# Mutations in a nanobody designed against a stress-response A/B barrel protein

The target was a stress-response A/B barrel domain-containing protein from leotiomyceta.

Target sequence: MGGKILRVTMFKIPGKENQLKLAENYKKLSTEALKDGKPYILSLQAGPTIEDSRSNGFTFVAKTEFASLEDMKYYDDEDQVHLSLKKTALQMNIQEIVILYAEPLVTL

Starting nanobody, numbered sequentially along the chain: EVQLVESGGGLVQAGGSLRLSCAASGFEFELHEMGWYRQAPGKQRVVVASINMFGNTDYPDSVKGRFTISRDNAKNTVYLQMNSLKPEDTAVYYCAKIFLGDPSLHHWGQGTQVTVSS

The two are predicted to dock like this:
């Protein structure tokens, strides 16, 4: 299999101010996250959701892609920029989080 | 190095209660999902409770309403309160630092024995 891992994180964050603050943290992650001195996140997109009843109240989504499960484990356990983002998120009154992990079998 | 040390296991009569503790070190505890698993004799290790970094919890139907997971981030400790214990709850209970839903990817404690007598 291609080995890539797609990670989709969805947040219930009340208040636009905190959603935009989280977006700024993802922007910092997109430019500063390194493994062994090198960029390792293959793609990153994040932002407030477009309002829709089918979104079940989730207000922010982040999509990241990694070359391997090992890189995603590093992201979750060791990447200090991502750990700092998690610390910031603890202060945002996040009511719920859902994280989905997938092997992207279909890509363009 | 991730270290997880369980305590609080023992022998208890059916209908009784126990509270398990898990002291964690070697990682930023407050930023990670934690859980309790159990392994009965001759069976696979299965989840009985999980708690994410925001305090959201999940339980299988077999223990829902009887078991409660909680965390104290100031003490780097996760707890399992077990009430209305049944003989079928007899197992080794393991604390876990959860990564994905595959137990082979978790970090584990050494386990604490819980024995529920009739």

All structures and binding effects described here were computed rather than measured.

## CDR3, CDR1 and the target's helices

The first design changed the binder's leucine 100 to glycine and leucine 105 to tyrosine, both in CDR3, and was predicted to improve recognition of the target. Leu105 had rested against the target's Leu69. The larger, polar Tyr105 also reached Met1, Glu70 and Lys73, with a hydrogen bond to Glu70 and a backbone hydrogen bond to Lys73. Gly100 gave up packing against the target's Met72 and Tyr101, while the binder's Gly101 gained a backbone hydrogen bond to that tyrosine. Both mutations were carried forward, although this design could not separate their effects.

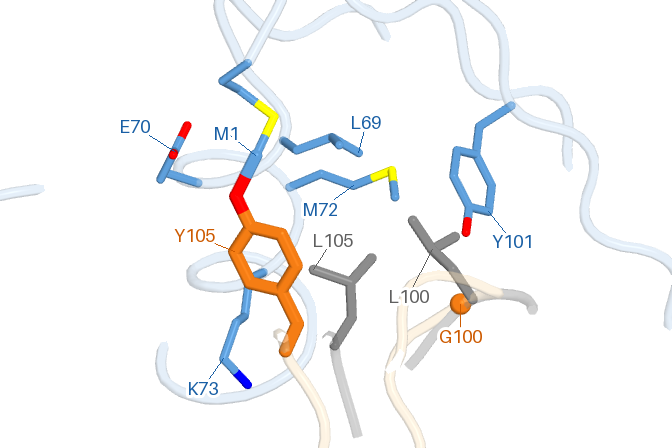
Leucine 100 to glycine and leucine 105 to tyrosine, with old side chains gray, new ones orange, and target Met1, Leu69, Glu70, Met72, Lys73 and Tyr101 blue. Only one of the repeated predictions is pictured each time, with dashes for its possible hydrogen bonds; a bond that most other predictions lack is treated as absent in the text.

Mutating lysine 97 to tyrosine in CDR3 greatly weakened predicted affinity relative to the best design so far. Lys97 had formed a salt bridge with the target's Asp77, despite the like charge of nearby Lys73. Tyr97 packed against Asp77 and hydrogen-bonded to it, but the binder's Tyr105 lost its hydrogen bonds. A neutral contact was probably a poor substitute for the charge pair.

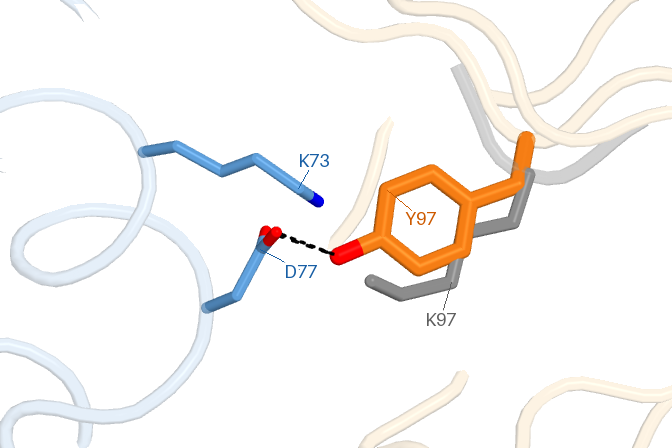
Lysine 97 to tyrosine, beside target Lys73 and Asp77.

The variant with leucine 31 to glycine in CDR1 was computed to be strongly affinity-lowering. Leu31 had nestled among the target's helical Leu83, Lys86, Lys87 and Leu90, making a backbone hydrogen bond to Lys86. The variant could not be placed reliably on the target. Leucines and lysine stems offer a nonpolar surface, which glycine presumably left uncovered.

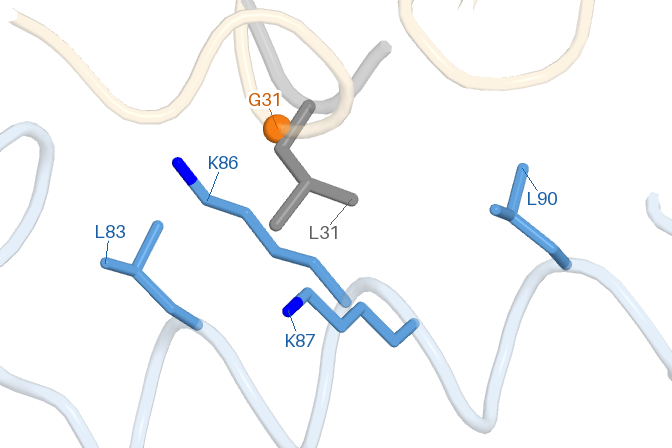
Leucine 31 to glycine, with target Leu83, Lys86, Lys87 and Leu90.

## The CDR2 patch and the helical contacts

When asparagine 52 to threonine and phenylalanine 54 to methionine were applied in CDR2, modelled binding weakened. Met54 kept the ring's contacts with the target's Ile94 and Ile97 but missed Ala89 and Leu90, and Thr52 lost a marginal contact with Ile97. The binder's Leu31 and Gly101 also lost backbone hydrogen bonds, though its Glu28 gained packing. Poorer coverage of the hydrophobic patch was a plausible cause, but neither mutation was tested alone.

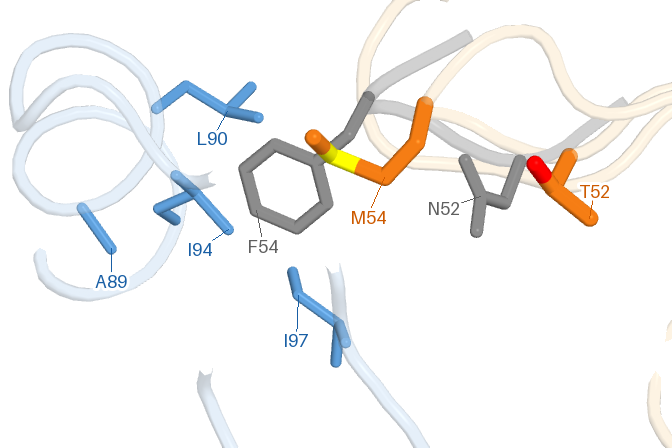
Asparagine 52 to threonine and phenylalanine 54 to methionine, with target Ala89, Leu90, Ile94 and Ile97.

With glutamate 30 to valine in CDR1 and phenylalanine 99 to tyrosine in CDR3, recognition was expected to deteriorate sharply. Val30 packed against the target's Leu90, which Glu30 had only grazed. Tyr99 hydrogen-bonded to the target's Lys73 backbone but left Met72, and the binder's Tyr105 lost its backbone hydrogen bond. The hydroxyl may have drawn the ring from a nonpolar site, although valine could also have contributed.

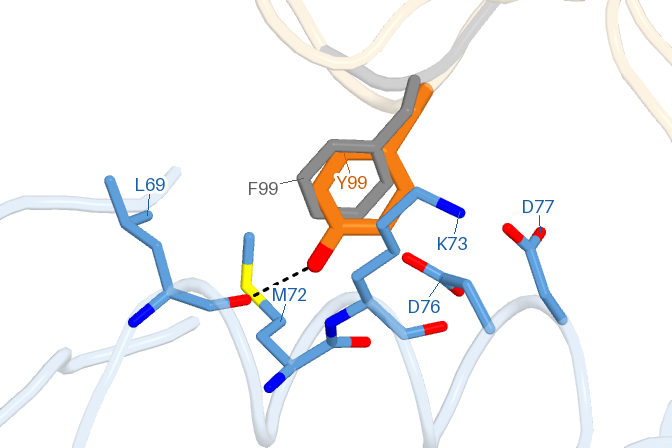
Phenylalanine 99 to tyrosine, with target Leu69, Met72, Lys73, Asp76 and Asp77.

Changing histidine 107 to phenylalanine in CDR3 weakened predicted affinity. Both rings only brushed the target's Lys73, so direct contacts explained little. The binder's Tyr105 again lost its backbone hydrogen bond to that lysine, suggesting an indirect effect.

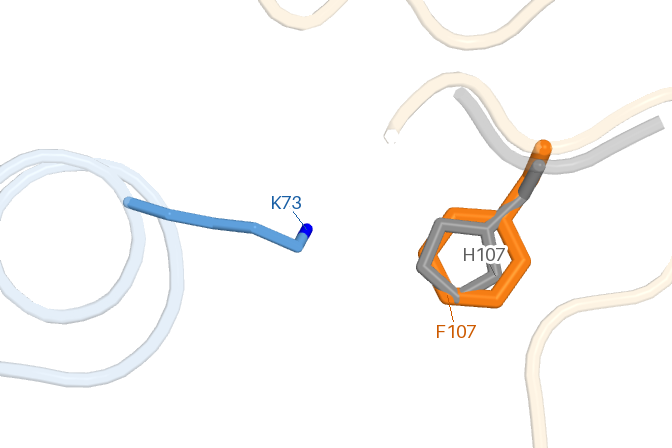
Histidine 107 to phenylalanine, near target Lys73.

The combination of leucine 31 to isoleucine in CDR1 and phenylalanine 54 to leucine in CDR2 was predicted to be affinity-lowering. Ile31 retained leucine's packing partners but lacked the backbone hydrogen bond to the target's Lys86. Leu54 lay against the target's Ile94, Glu96 and Ile97 and, like methionine, missed Ala89 and Leu90. Either loss might have outweighed new packing between the binder's Met53 and the target's Ile97.

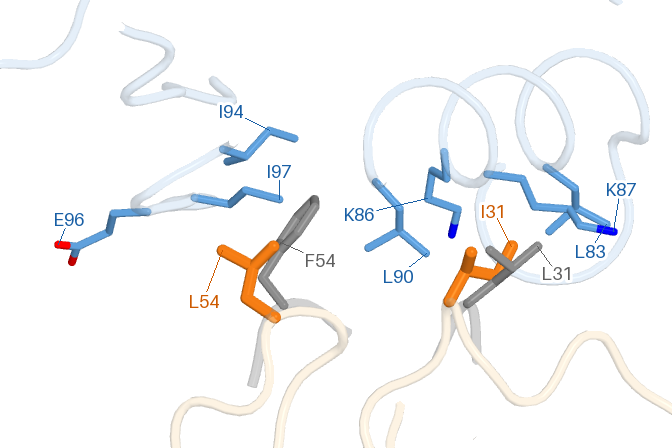
Leucine 31 to isoleucine and phenylalanine 54 to leucine, with target Leu83, Lys86, Lys87, Leu90, Ile94, Glu96 and Ile97.

When aspartate 58 to asparagine was introduced in CDR2, computed binding strengthened, and this became the best design so far. Neither residue touched the target consistently. The binder's Asn56 gained packing against the target's Glu96, while the binder's Phe99 left the target's Asp76 and the binder's Gly101 lost its backbone hydrogen bond. Removing a negative charge may have eased the loop's approach to acidic Glu96, though the contacts did not establish this.

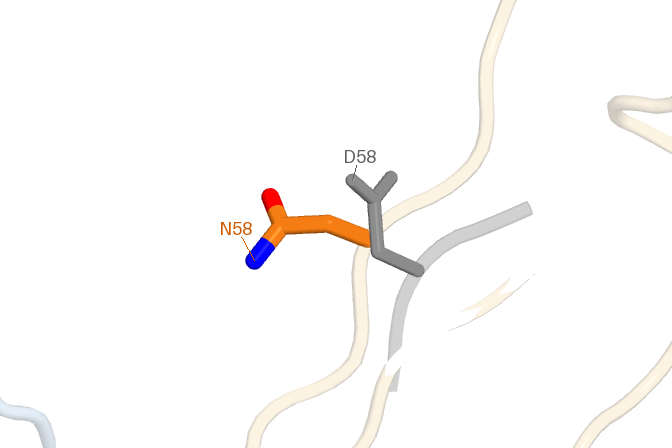
Aspartate 58 to asparagine, with no target residue close enough to be drawn.

## CDR3 and CDR2 against the helix and strands

Returning tyrosine 105 to leucine in CDR3 was predicted to make recognition much poorer. Tyr105 had packed against the target's Leu69, Glu70 and Lys73 and hydrogen-bonded to Glu70, whereas leucine merely skimmed Leu69 and Lys73. The binder's His107 also lost a hydrogen bond to Lys73. This isolated reversal supported a contribution from tyrosine to the first design's gain.

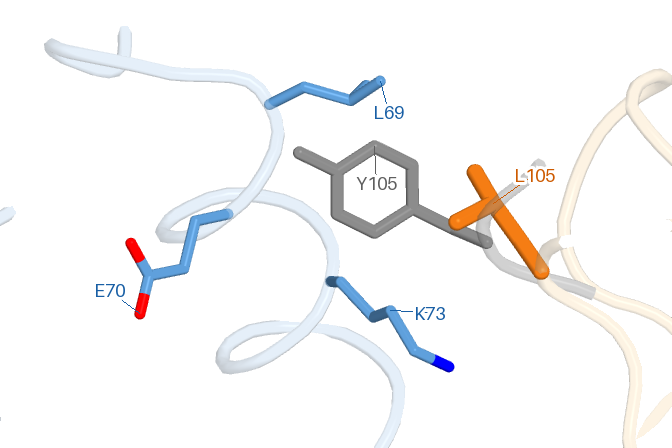
Tyrosine 105 to leucine, with target Leu69, Glu70 and Lys73.

The CDR3 mutation of phenylalanine 99 to histidine greatly reduced computed affinity. Phe99 had lain against the target's Leu69, Met72 and Lys73. His99 left the two hydrophobic residues, packing on Lys73 and Asp76 and hydrogen-bonding to the Lys73 backbone, much as tyrosine had. The binder's His107 lost its hydrogen bond too. The new polar contact apparently could not repay the lost nonpolar packing.

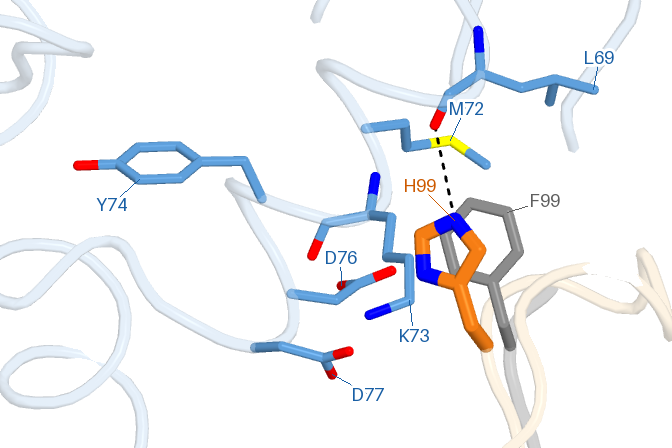
Phenylalanine 99 to histidine, with target Leu69, Met72, Lys73, Tyr74, Asp76 and Asp77.

A design with methionine 53 to glutamate in CDR2 and phenylalanine 99 to glutamate in CDR3 was modelled as strongly affinity-lowering. Glu53 traded packing on the target's Lys86 and Leu90 for a salt bridge with Lys86, but sat near Asp76. Glu99 left the target's Leu69 and Met72 and approached Asp77. The binder's Asn56 also lost contacts. Repulsion from the aspartates and lost packing were both likely costs, which could not be apportioned between the mutations.

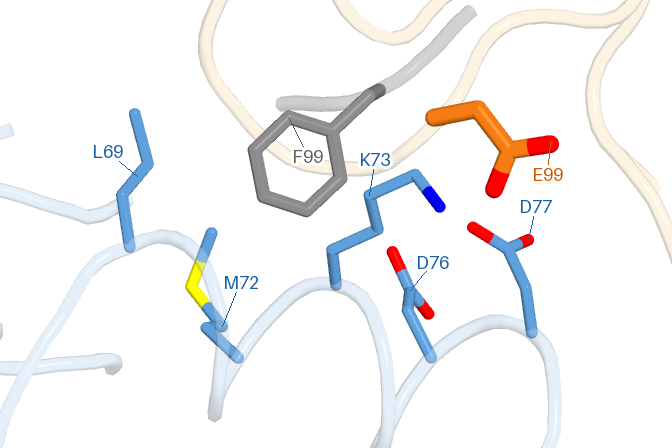
Phenylalanine 99 to glutamate, with target Leu69, Met72, Lys73, Asp76 and Asp77.

When asparagine 56 to lysine in CDR2 was paired with glycine 100 to leucine in CDR3, predicted binding became far weaker. Asn56 had hydrogen-bonded to the target's strand backbone at Gln95 and Ile97 and packed against Glu96, whereas Lys56 found no lasting contact. Leu100 regained the target's Met72 and Tyr101, but the binder's Tyr105 lost its hydrogen bond and some packing. Either site could have been responsible.

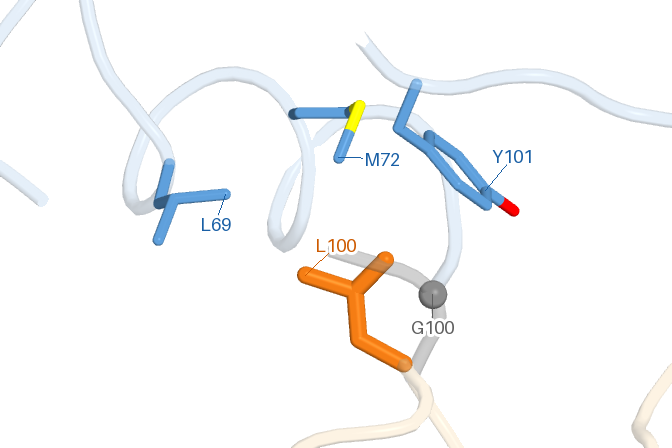
Glycine 100 to leucine, with target Leu69, Met72 and Tyr101.

With glycine 100 to glutamate alone, recognition was expected to deteriorate. Glycine had scarcely reached the target's Tyr101. Glutamate made a backbone hydrogen bond to it, a salt bridge with the target's Arg7 and a contact with its Ile99. However, it lay near the target's Asp76, and the binder's Phe99 parted from the target's Leu69. Repulsion and disturbed packing may have outweighed the additions.

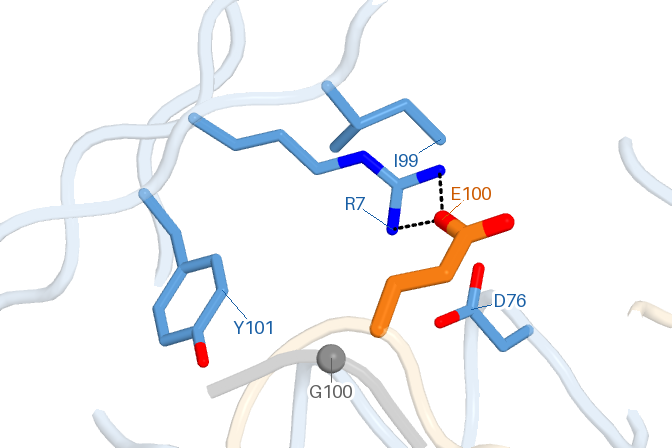
Glycine 100 to glutamate, with target Arg7, Asp76, Ile99 and Tyr101.

## CDR1, the strand edge and the end of CDR3

Mutating leucine 31 to aspartate and histidine 32 to asparagine in CDR1 severely weakened predicted affinity. His32 had only grazed the target's Asp76, Asp77, Leu83 and Lys86, while Leu31 had been well packed. No dependable binding orientation emerged, so the new contacts were unknown. The earlier glycine variant suggested that losing Leu31 could have been sufficient.

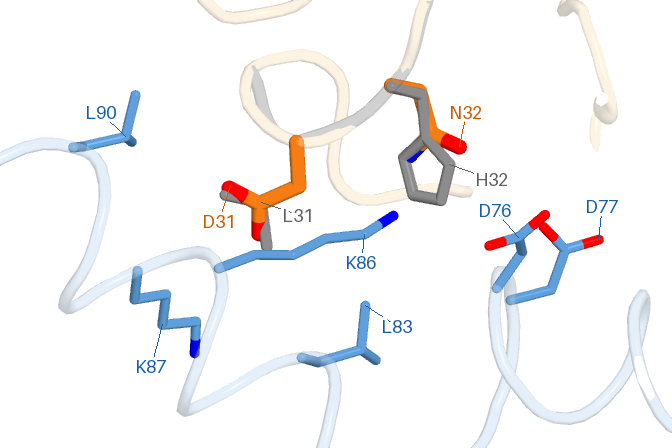
Leucine 31 to aspartate and histidine 32 to asparagine, laid onto the earlier design's pose, with target Asp76, Asp77, Leu83, Lys86, Lys87 and Leu90.

The CDR2 variant with asparagine 56 to tyrosine was computed to be affinity-lowering. Tyr56 packed against the target's Gln95 and still hydrogen-bonded to its backbone, but lost the bond to Ile97 and the packing on Glu96. Asparagine's compact amide, with separate donor and acceptor groups, probably matched the strand better.

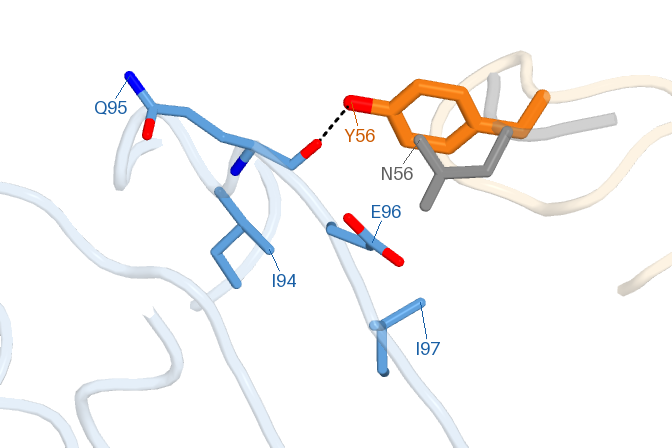
Asparagine 56 to tyrosine, with target Ile94, Gln95, Glu96 and Ile97.

When histidine 106 to asparagine was applied in CDR3, modelled binding strengthened, and the mutation was kept. Neither side chain made a persistent contact with the target, and no contacts changed elsewhere, so the gain went unexplained.

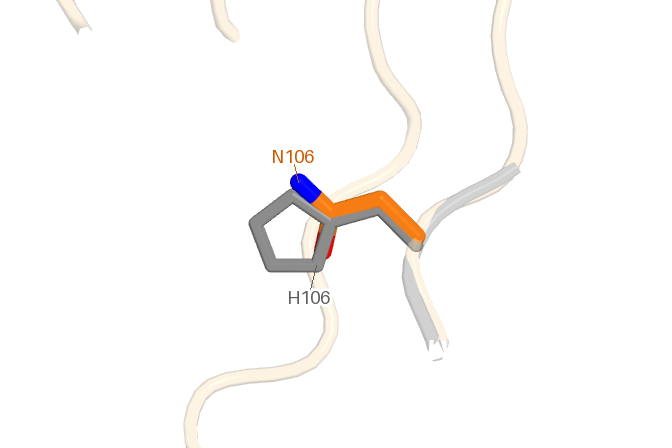
Histidine 106 to asparagine, with no target residue near enough to be shown.

After mutation of tyrosine 105 to phenylalanine in CDR3, recognition was predicted to remain about the same as in the best design so far. Phe105 preserved packing on the target's Leu69, Glu70 and Lys73 without the hydrogen bond to Glu70. Together with the leucine result, this suggested that the aromatic ring mattered more than its hydroxyl. Tyrosine was retained.

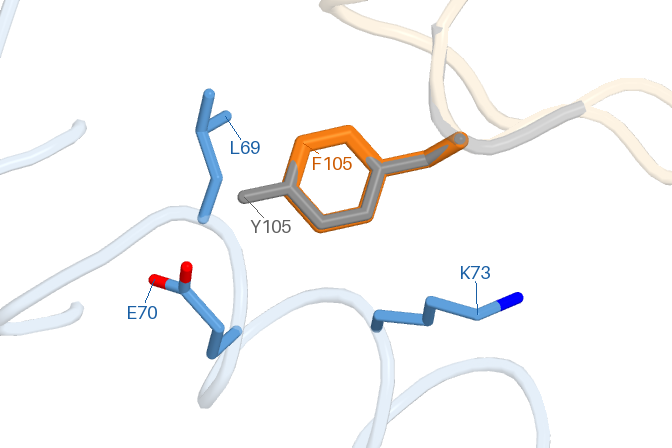
Tyrosine 105 to phenylalanine, with target Leu69, Glu70 and Lys73.

Changing histidine 32 to phenylalanine in CDR1 left computed affinity essentially as it was, and the mutation was not adopted. Phe32 packed against the target's Asp76, Asp77 and Leu83, which histidine had touched only lightly. The cost of covering charged groups with a nonpolar ring may have offset the closer fit.

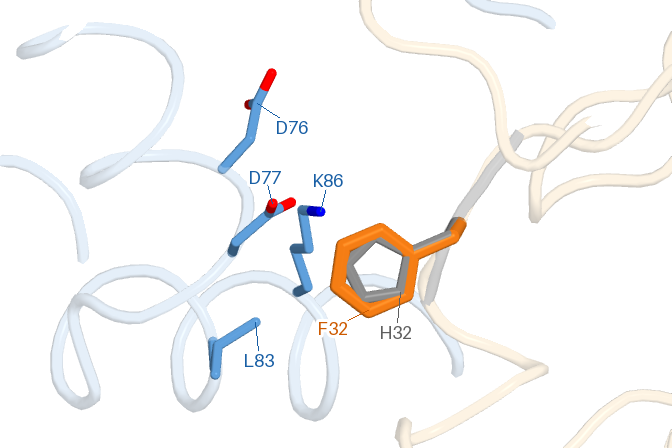
Histidine 32 to phenylalanine, with target Asp76, Asp77, Leu83 and Lys86.

## The whole interface

The best design overall carried aspartate 58 to asparagine, leucine 100 to glycine, leucine 105 to tyrosine and histidine 106 to asparagine. Its predicted binding was far better than that of the starting nanobody, and its interface was modelled with confidence.

Final sequence: EVQLVESGGGLVQAGGSLRLSCAASGFEFELHEMGWYRQAPGKQRVVVASINMFGNTNYPDSVKGRFTISRDNAKNTVYLQMNSLKPEDTAVYYCAKIFGGDPSYNHWGQGTQVTVSS

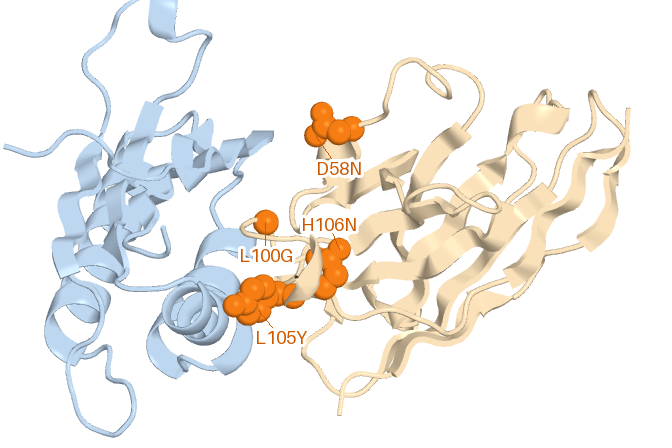
The final complex, with the target pale blue, the binder pale orange and side chains that differ from the start as orange spheres.

The predictions favored a binder that covered the target's nonpolar patches with all three loops. Leucine at binder position 31 suited the helix from Leu83 to Leu90, alongside the binder's Met53, and phenylalanine at 54 spanned the target's Ala89, Leu90, Ile94 and Ile97, although positions 53 and 54 were changed only in combinations. Against the target's helix around Leu69 and Lys73, the models preferred phenylalanine at 99 and either tyrosine or phenylalanine at 105.

The favored polar contacts were the binder's Asn56 with the strand backbone and its Lys97 with the target's Asp77. Its Glu28 also paired with the target's Lys87 but was never varied. Glycine was preferred to glutamate at 100, and asparagine was favored at 58 and 106 without steady target contact.

The predictions argued against removing the nonpolar side chain at 31, putting polar groups at 99, enlarging 56, replacing His107 with phenylalanine, or placing acidic residues near the target's Asp76 and Asp77. New hydrogen bonds or salt bridges did not rescue designs that lost hydrophobic packing at position 99.